The target is a Retrotransposon Copia-like N-terminal domain-containing protein from rosids.

Target sequence: MANEQHSDGGKLDAINPYFLHHSDYPGVMLVSKPLNGDNYSTWCRAMMISLNAKSKLGFIDGTTTMPSATTKLDNYALWKKCNDMVLSWILNSLT

Starting minibinder: MSLEEKFDEILKLLKQAKEDPNYYKSIIRIIKVIKLIAQIAQNNKDDKELKSLLFSVISQAKKSHKKQKINKKKIAFFIKKMEKLQKRYKKENQ

Predicted starting complex, target first:
Amino acid sequence: MANEQHSDGGKLDAINPYFLHHSDYPGVMLVSKPLNGDNYSTWCRAMMISLNAKSKLGFIDGTTTMPSATTKLDNYALWKKCNDMVLSWILNSLT
Amino acid sequence: MSLEEKFDEILKLLKQAKEDPNYYKSIIRIIKVIKLIAQIAQNNKDDKELKSLLFSVISQAKKSHKKQKINKKKIAFFIKKMEKLQKRYKKENQ
């Protein structure tokens, strides 16, 4: 019932931290060059830009917090899917 | 953040990742460790021991993600290696 007050057609309040585009999958490479021992500054900037563009910086900076796995099961499942996706992207970007 | 502060933070994060039962908090701590080691390595490009450790931590982080489980023995090994590196860098920067 409360969801009937929020539609995509009418508001800018539809920012969903768990939203994933259809093109988002665990194998995505967010940077052209993986992190090595020589390129931290370039890698970090590229990763931050890419994660920000996907509205997923909150999974790294802590603002999208982990819900209770026992008392908020549905929210935890959504969070886990997104968090595991973001972790895969970060880890794919490492040598 | 100073070089000495980076080493202290790396060791703090590794110890926390070893002891915290929450996998998701621990894997984020290991990723932060990787970032800090990479920052040090970028400024010390001839340090093969440091780069070897960076790649070892990366490899372990990928394994941990696949299994969704932290290998405490490997973290303990990384702590020992980082303590030796910290001593070496402190001596060289005195």

Every structure and every effect on binding described here is a computer prediction, not a measurement.

## Step 1

The starting binder is the template that receives the replacements. Its I28 grazes target F59, I60 and L87, A41 rests on target G37, and H65 packs against target L87, S88 and L91, hydrogen-bonding to S88. Does I28->N + A41->M + H65->Y retain, exceed or fall short of the template's predicted binding?

It falls far short. N28 hydrogen-bonds to target N83 and Y65 to the target D84 backbone, but M41 moves onto target Y40, and binder Q42 loses its backbone bond to G37. Methionine may be too bulky beside this target loop.

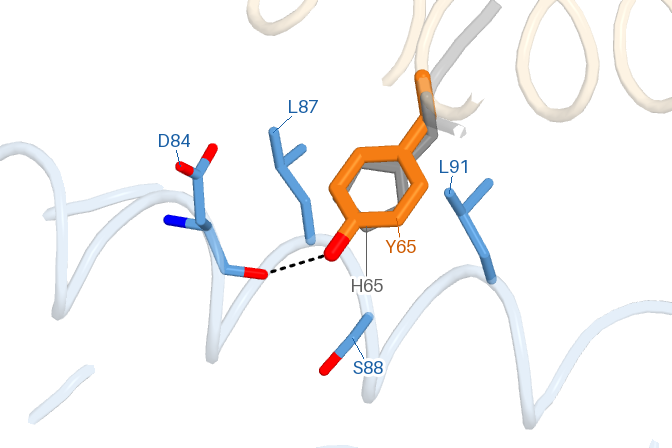
H65->Y beside target D84, L87, S88 and L91, with the old side chain gray, the new one orange and target residues blue. Only one of the repeated predictions is pictured each time, with dashes for its possible hydrogen bonds; some don't hold up in repeat predictions, and the text doesn't count them.

## Step 2

Y24 lies against target W79, K80, D84 and L87, hydrogen-bonding to K80 and D84. I31 touches target I90, and K62 meets target L91 and L94. Is Y24->L + I31->Y + K62->R predicted to hold on as well as the template?

No, far less well, and no reliable pose emerges. Leucine cannot make tyrosine's hydrogen bonds, and Y31 may crowd a snug site.

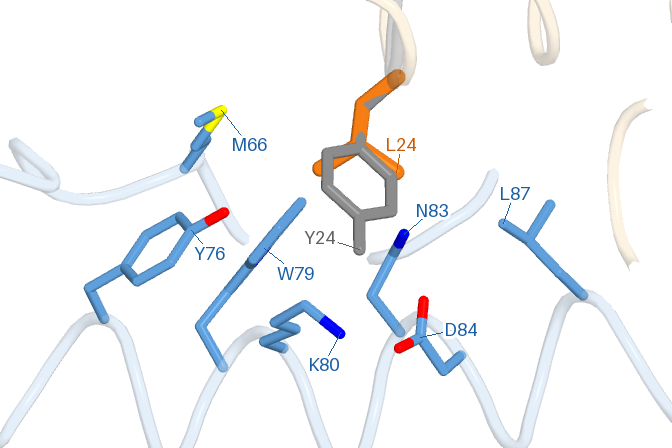
Y24->L near target W79, K80, D84 and L87, with the variant overlaid on the template's pose.

## Step 3

I28 grazes the target, Q39 packs against and hydrogen-bonds to target Y40, and K45 brushes target D38. Does I28->V + Q39->E + K45->L push predicted affinity up or down?

Sharply down. With no dependable placement, contacts cannot explain it, though adding an acid and removing a lysine near the acidic target D38 may be unfavorable.

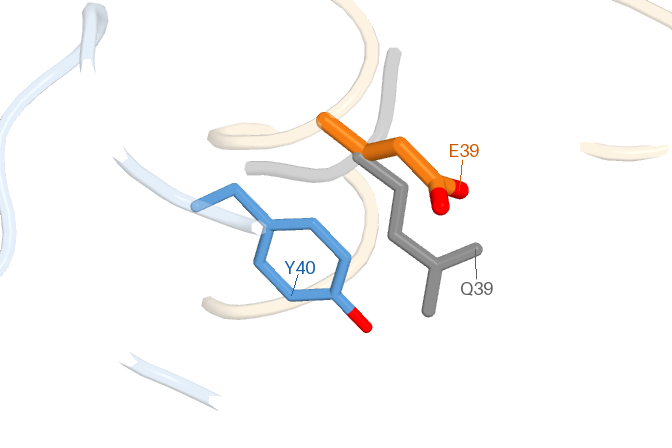
Q39->E beside target Y40.

## Step 4

I34 touches target L94, K51 forms a salt bridge with target D38, and K62 packs on target L91 and L94, bonding to the L94 backbone. What is the expected impact of I34->L + K51->E + K62->A on binding strength?

It decreases, and the binder docks differently. L34 meets target L35, A62 meets target M48, and E51 bonds to target N83 while sitting near the like-charged D84. Losing both lysine anchors probably frees the binder to shift.

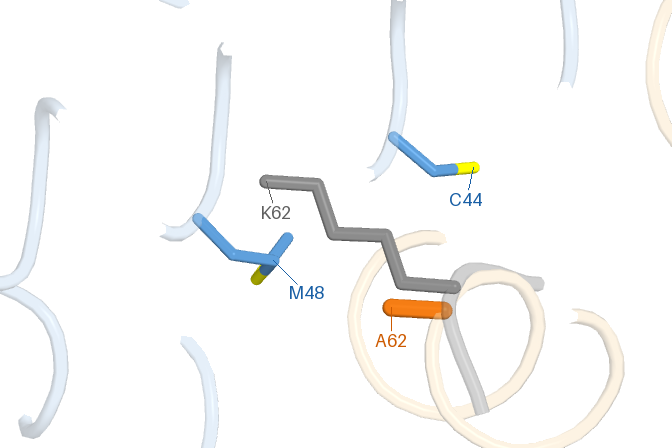
K62->A near target C44 and M48, with the old binder overlaid on the new pose.

## Step 5

N22 brushes target M66, while I27 and I58 pack against target L87 and L94 respectively. How is modelled binding affected by N22->F + I27->V + I58->R?

Very negatively, leaving the pose uncertain. Valine shortens a hydrophobic contact and arginine brings charge against a leucine, either of which could be costly.

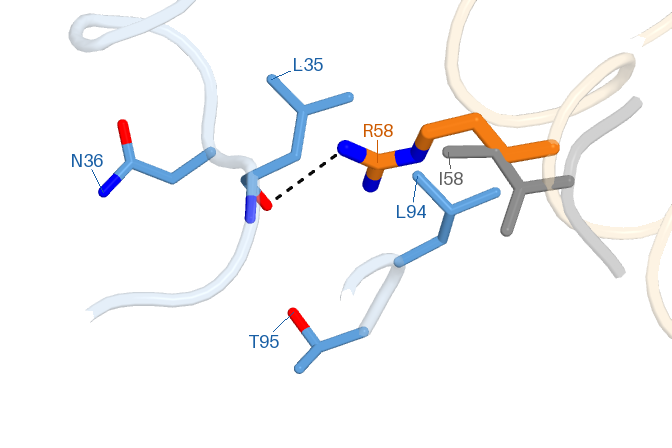
I58->R near target L35, N36, L94 and T95.

## Step 6

K35 lies along target Y40 and W43, L54 grazes target G37, and H65 covers target L87, S88 and L91. What does K35->E + L54->F + H65->L do to predicted binding?

It weakens binding greatly, and no trustworthy complex forms. Glutamate plausibly suits the aromatic pair poorly, and leucine cannot hydrogen-bond to target S88.

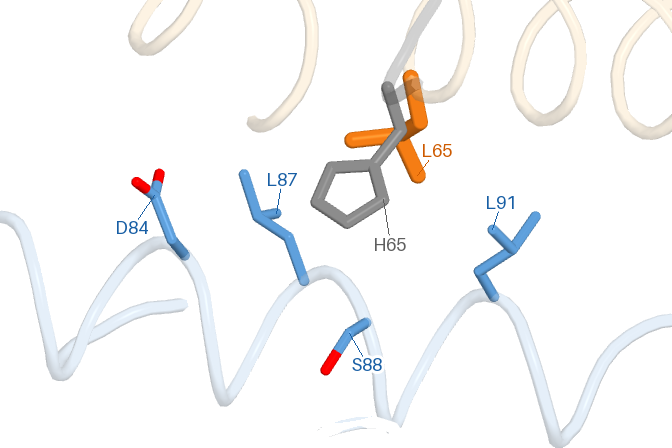
H65->L beside target D84, L87, S88 and L91.

## Step 7

I27 touches target L87, Q39 engages target Y40, and A61 just reaches target L91. Does I27->W + Q39->G + A61->W match, beat or trail the template's computed binding?

It trails badly, with no convincing pose. The tryptophans may not fit against the target helix, and glycine tends to destabilize helices.

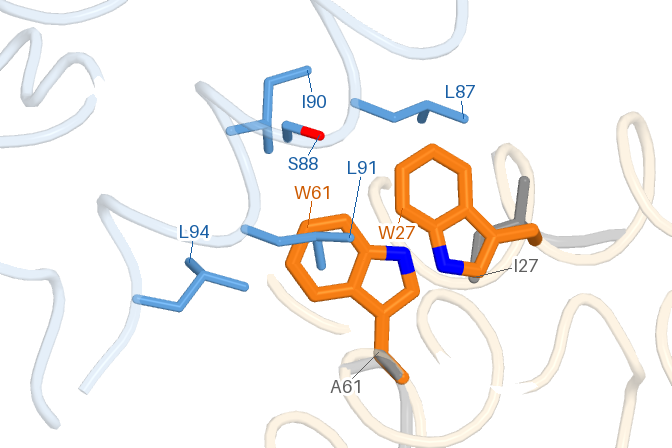
A61->W and I27->W near target L87, I90 and L91, with the variant overlaid on the template's pose.

## Step 8

Y24 bonds to target K80 and D84, K35 rests on target Y40 and W43, and H65 bonds to target S88. Is Y24->H + K35->F + H65->N expected to grip as well as the template?

No, less well. F35 keeps both aromatic partners. H24 still packs on target W79 and K80 but trades its bonds for one to N83, and N65 touches only target L91. The smaller residues at 24 and 65 likely leave too much of the target helix uncovered.

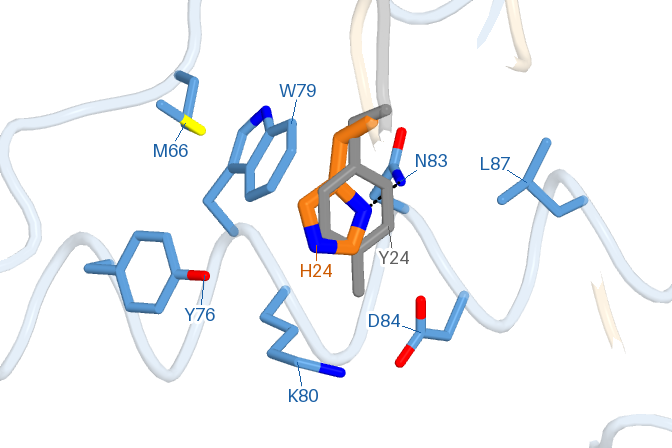
Y24->H near target W79, K80, N83 and D84.

## Step 9

Y24 sits against target W79, K80, D84 and L87, I58 touches target L94, and A61 grazes target L91. Which way does Y24->I + I58->T + A61->I move predicted affinity?

Far down, with the docking unresolved. Every variant lacking Y24 so far has suffered, hinting that its ring and hydroxyl matter, though other replacements always came along.

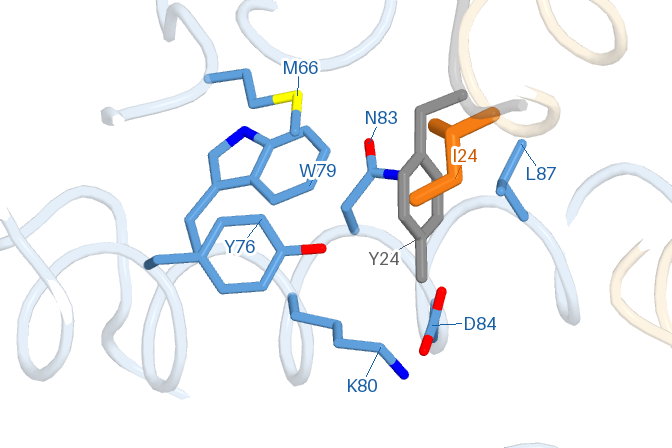
Y24->I near target W79, K80, D84 and L87, with the variant overlaid on the template's pose.

## Step 10

I28 skims target F59, I60 and L87, K35 lies on target Y40 and W43, and H65 meets target L87, S88 and L91. What impact does I28->N + K35->M + H65->Y have on computed binding strength?

It increases, and this variant becomes the template. N28 bonds to target N83, and M35 keeps the aromatic contacts without a charge. Y65 spans target D84, L87, S88 and L91 and bonds to the D84 backbone, probably benefiting from its longer reach. Step 1 shares N28 and Y65, so the difference lies in keeping A41, gaining M35, or both.

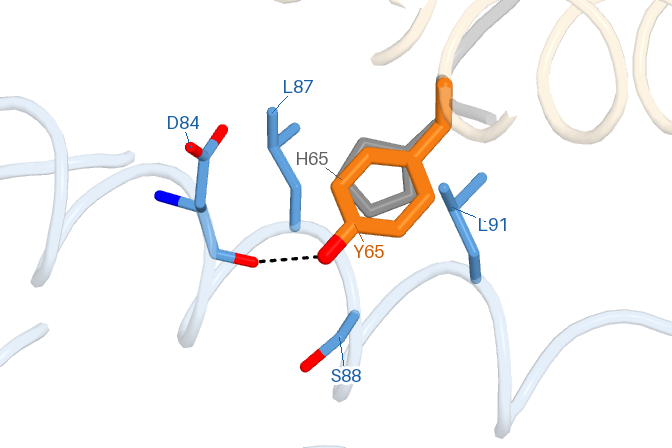
H65->Y against target D84, L87, S88 and L91.

## Step 11

K45 now packs on target D38, K62 touches target L91 and bonds to the L94 and T95 backbone, and Q68 brushes target D84. How does K45->E + K62->F + Q68->I affect predicted binding?

Very negatively, and no credible pose remains. E45 may repel target D38, while phenylalanine cannot donate lysine's hydrogen bonds.

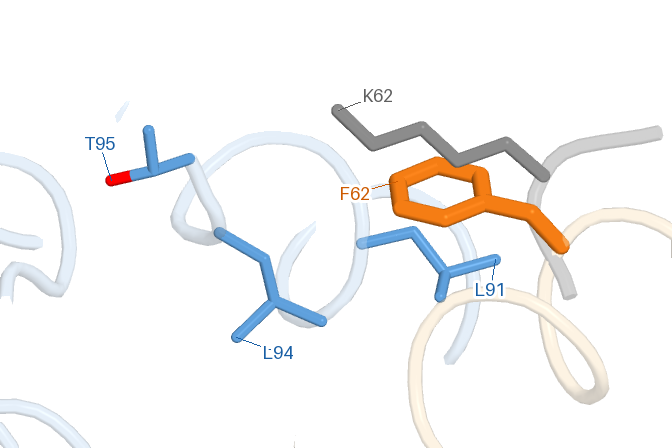
K62->F near target L91, L94 and T95.

## Step 12

N28 bonds to target N83, M35 packs on target Y40 and W43, and Q39 both touches and bonds to Y40. What does N28->S + M35->K + Q39->I do to modelled binding?

Nothing notable, so the template stays. S28 has no lasting contact, and K35 and I39 pack only on target Y40, while binder Y24 regains contacts with target K80 and L87. The hydrogen bonds from 28 and 39 seem dispensable here. Y65 is the only step 10 replacement left, suggesting that it contributes, although compensation is possible.

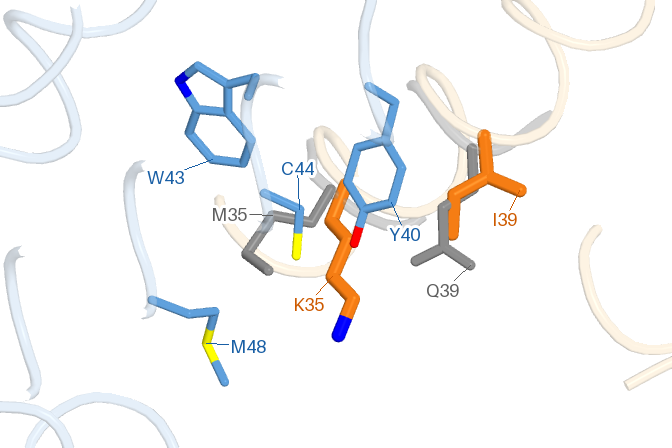
M35->K and Q39->I near target Y40 and W43.

## Step 13

I31 nestles against target L87, I90 and L91, A41 rests on target G37, and F55 touches target N36 and T95. Does I31->A + A41->E + F55->L retain, exceed or fall short of the template's expected binding?

It falls far short. A31 only skims target I60 and L87, E41 hardly reaches target Y40 and S41, and L55 moves onto Y40. Stripping back the hydrophobic center while enlarging position 41 probably unseats the binder.

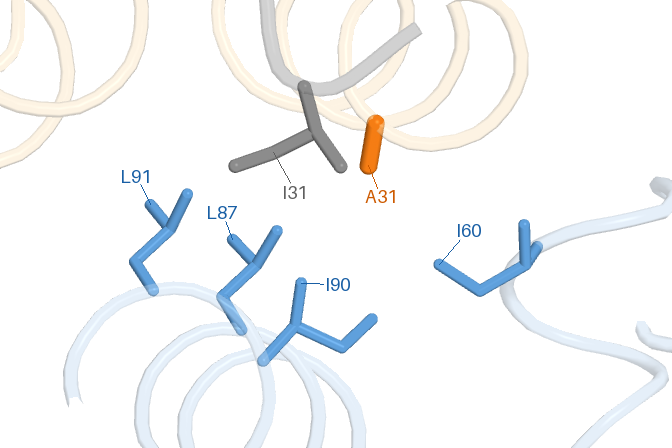
I31->A near target I60, L87, I90 and L91.

## Step 14

N28 bonds to target N83, M35 lies on target Y40 and W43, and Q68 grazes target D84. Is N28->M + M35->V + Q68->N predicted to hold on as well as before?

No, much less well. M28 turns to target I60, V35 keeps both aromatic partners, and N68 makes no stable contact. Binder Y24 loses target D84, and binder I31 loses target L87. A small shift in seating could be responsible, but the contacts identify no single cause.

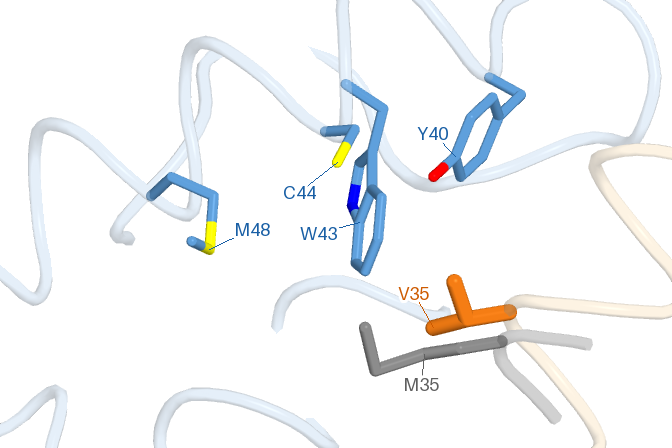
M35->V beside target Y40 and W43.

## Step 15

N28 bonds to target N83, and F55 touches target N36 and T95. Q42 makes a backbone bond with target G37 and further hydrogen bonds to Y40 and S41. Does N28->L + Q42->Y + F55->A raise or lower computed affinity?

It lowers it greatly. L28 meets target I60, A55 loses touch, and Y42 packs on target D38 and Y40 without those bonds. The binder's K51 salt bridge also disappears, suggesting a loosened grip on the target loop.

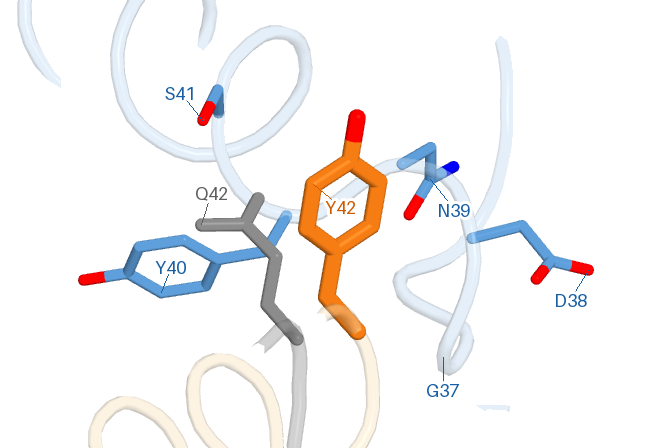
Q42->Y near target G37, D38, Y40 and S41.

## Step 16

K25 packs on target M66, Q42 bonds to target G37, Y40 and S41, and Q68 brushes target D84. What is the predicted impact of K25->H + Q42->E + Q68->Y on binding strength?

It increases, making this the new template. H25 stays on target M66, and Y68 packs against target K80. E42 preserves the hydrogen bonds and adds packing on target S41, likely because glutamate has glutamine's reach and accepts hydrogen bonds well. No replacement can be credited alone.

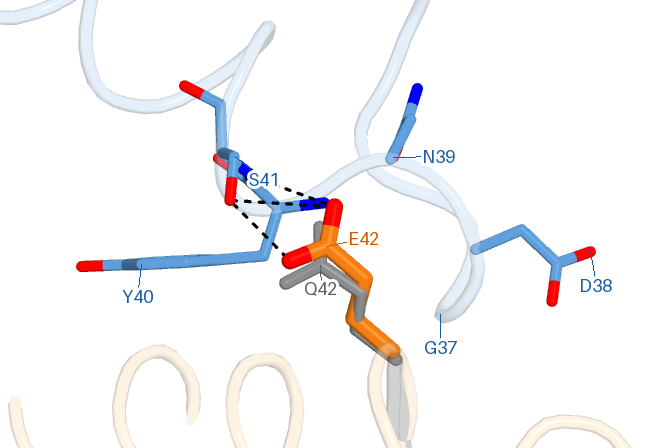
Q42->E near target G37, Y40 and S41.

## Step 17

E42 bonds to target G37, Y40 and S41, F55 touches target N36, and Y68 rests on target K80. How is expected binding affected by E42->D + F55->W + Y68->V?

Negatively. W55 reaches target L35 as well as N36, but V68 loses contact, and D42 touches target Y40 and S41 without hydrogen-bonding. Aspartate keeps the charge yet appears too short.

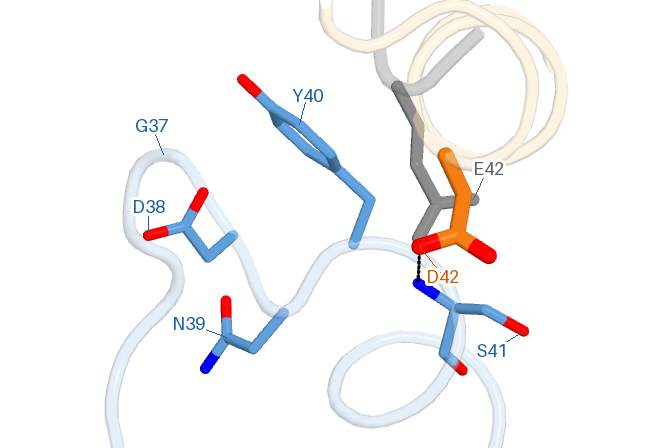
E42->D near target G37, Y40 and S41.

## Step 18

E42 bonds to target G37, Y40 and S41, L54 grazes G37, and K62 packs on target L91 and L94, bonding to the L94 and T95 backbone. What does E42->R + L54->F + K62->N do to predicted binding?

It weakens it greatly. R42 engages only target S41, F54 presses on target L35 and Y40, and N62 touches only target L91. Added bulk probably displaces the loop contacts, while asparagine seems too short to replace lysine.

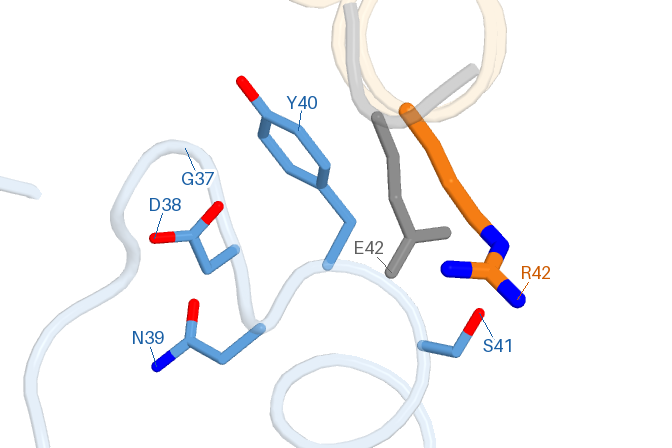
E42->R near target G37, Y40 and S41.

## What this target wants

The best design comes from step 16. It carries K25->H + I28->N + K35->M + Q42->E + H65->Y + Q68->Y and is predicted to bind far better than the start.

Final sequence: MSLEEKFDEILKLLKQAKEDPNYYHSINRIIKVIMLIAQIAENNKDDKELKSLLFSVISQAKKSYKKYKINKKKIAFFIKKMEKLQKRYKKENQ

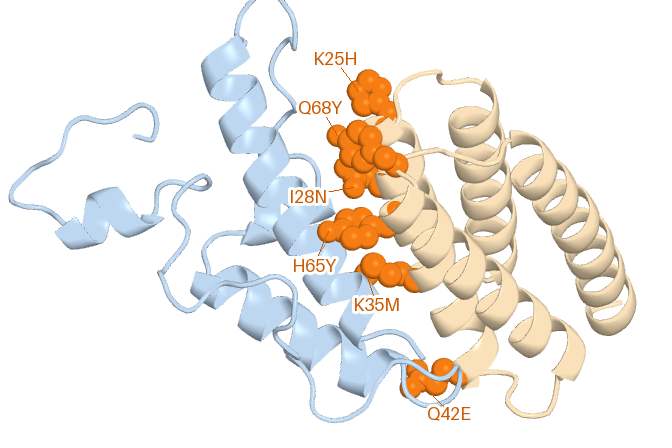
The final complex, with the target pale blue, the binder pale orange and the changed side chains as orange spheres.

Because replacements always come in groups, these preferences are inferences. The predictions favor isoleucines at binder 27, 31, 34 and 58 against target L87, I90, L91 and L94. Tyrosines at binder 24, 65 and 68 cover the target helix from W79 to L91, the first two hydrogen-bonding to D84. Binder K62 supplies a long donor for the target backbone at L94 and T95.

Around target L35 to W43, they favor glutamate or glutamine at binder 42, small alanines at 38 and 41, phenylalanine at 55, and lysines at 45 and 51 facing target D38. Binder 35 suits a long, flexible methionine or lysine, 39 tolerates glutamine or isoleucine, and 28 does best with small polar residues.

They disfavor extra bulk at binder 41, 54 or 61, acids in place of the lysines facing target D38, shrinking the hydrophobic center, and giving up Y24, K62 or the hydrogen bonds at position 42.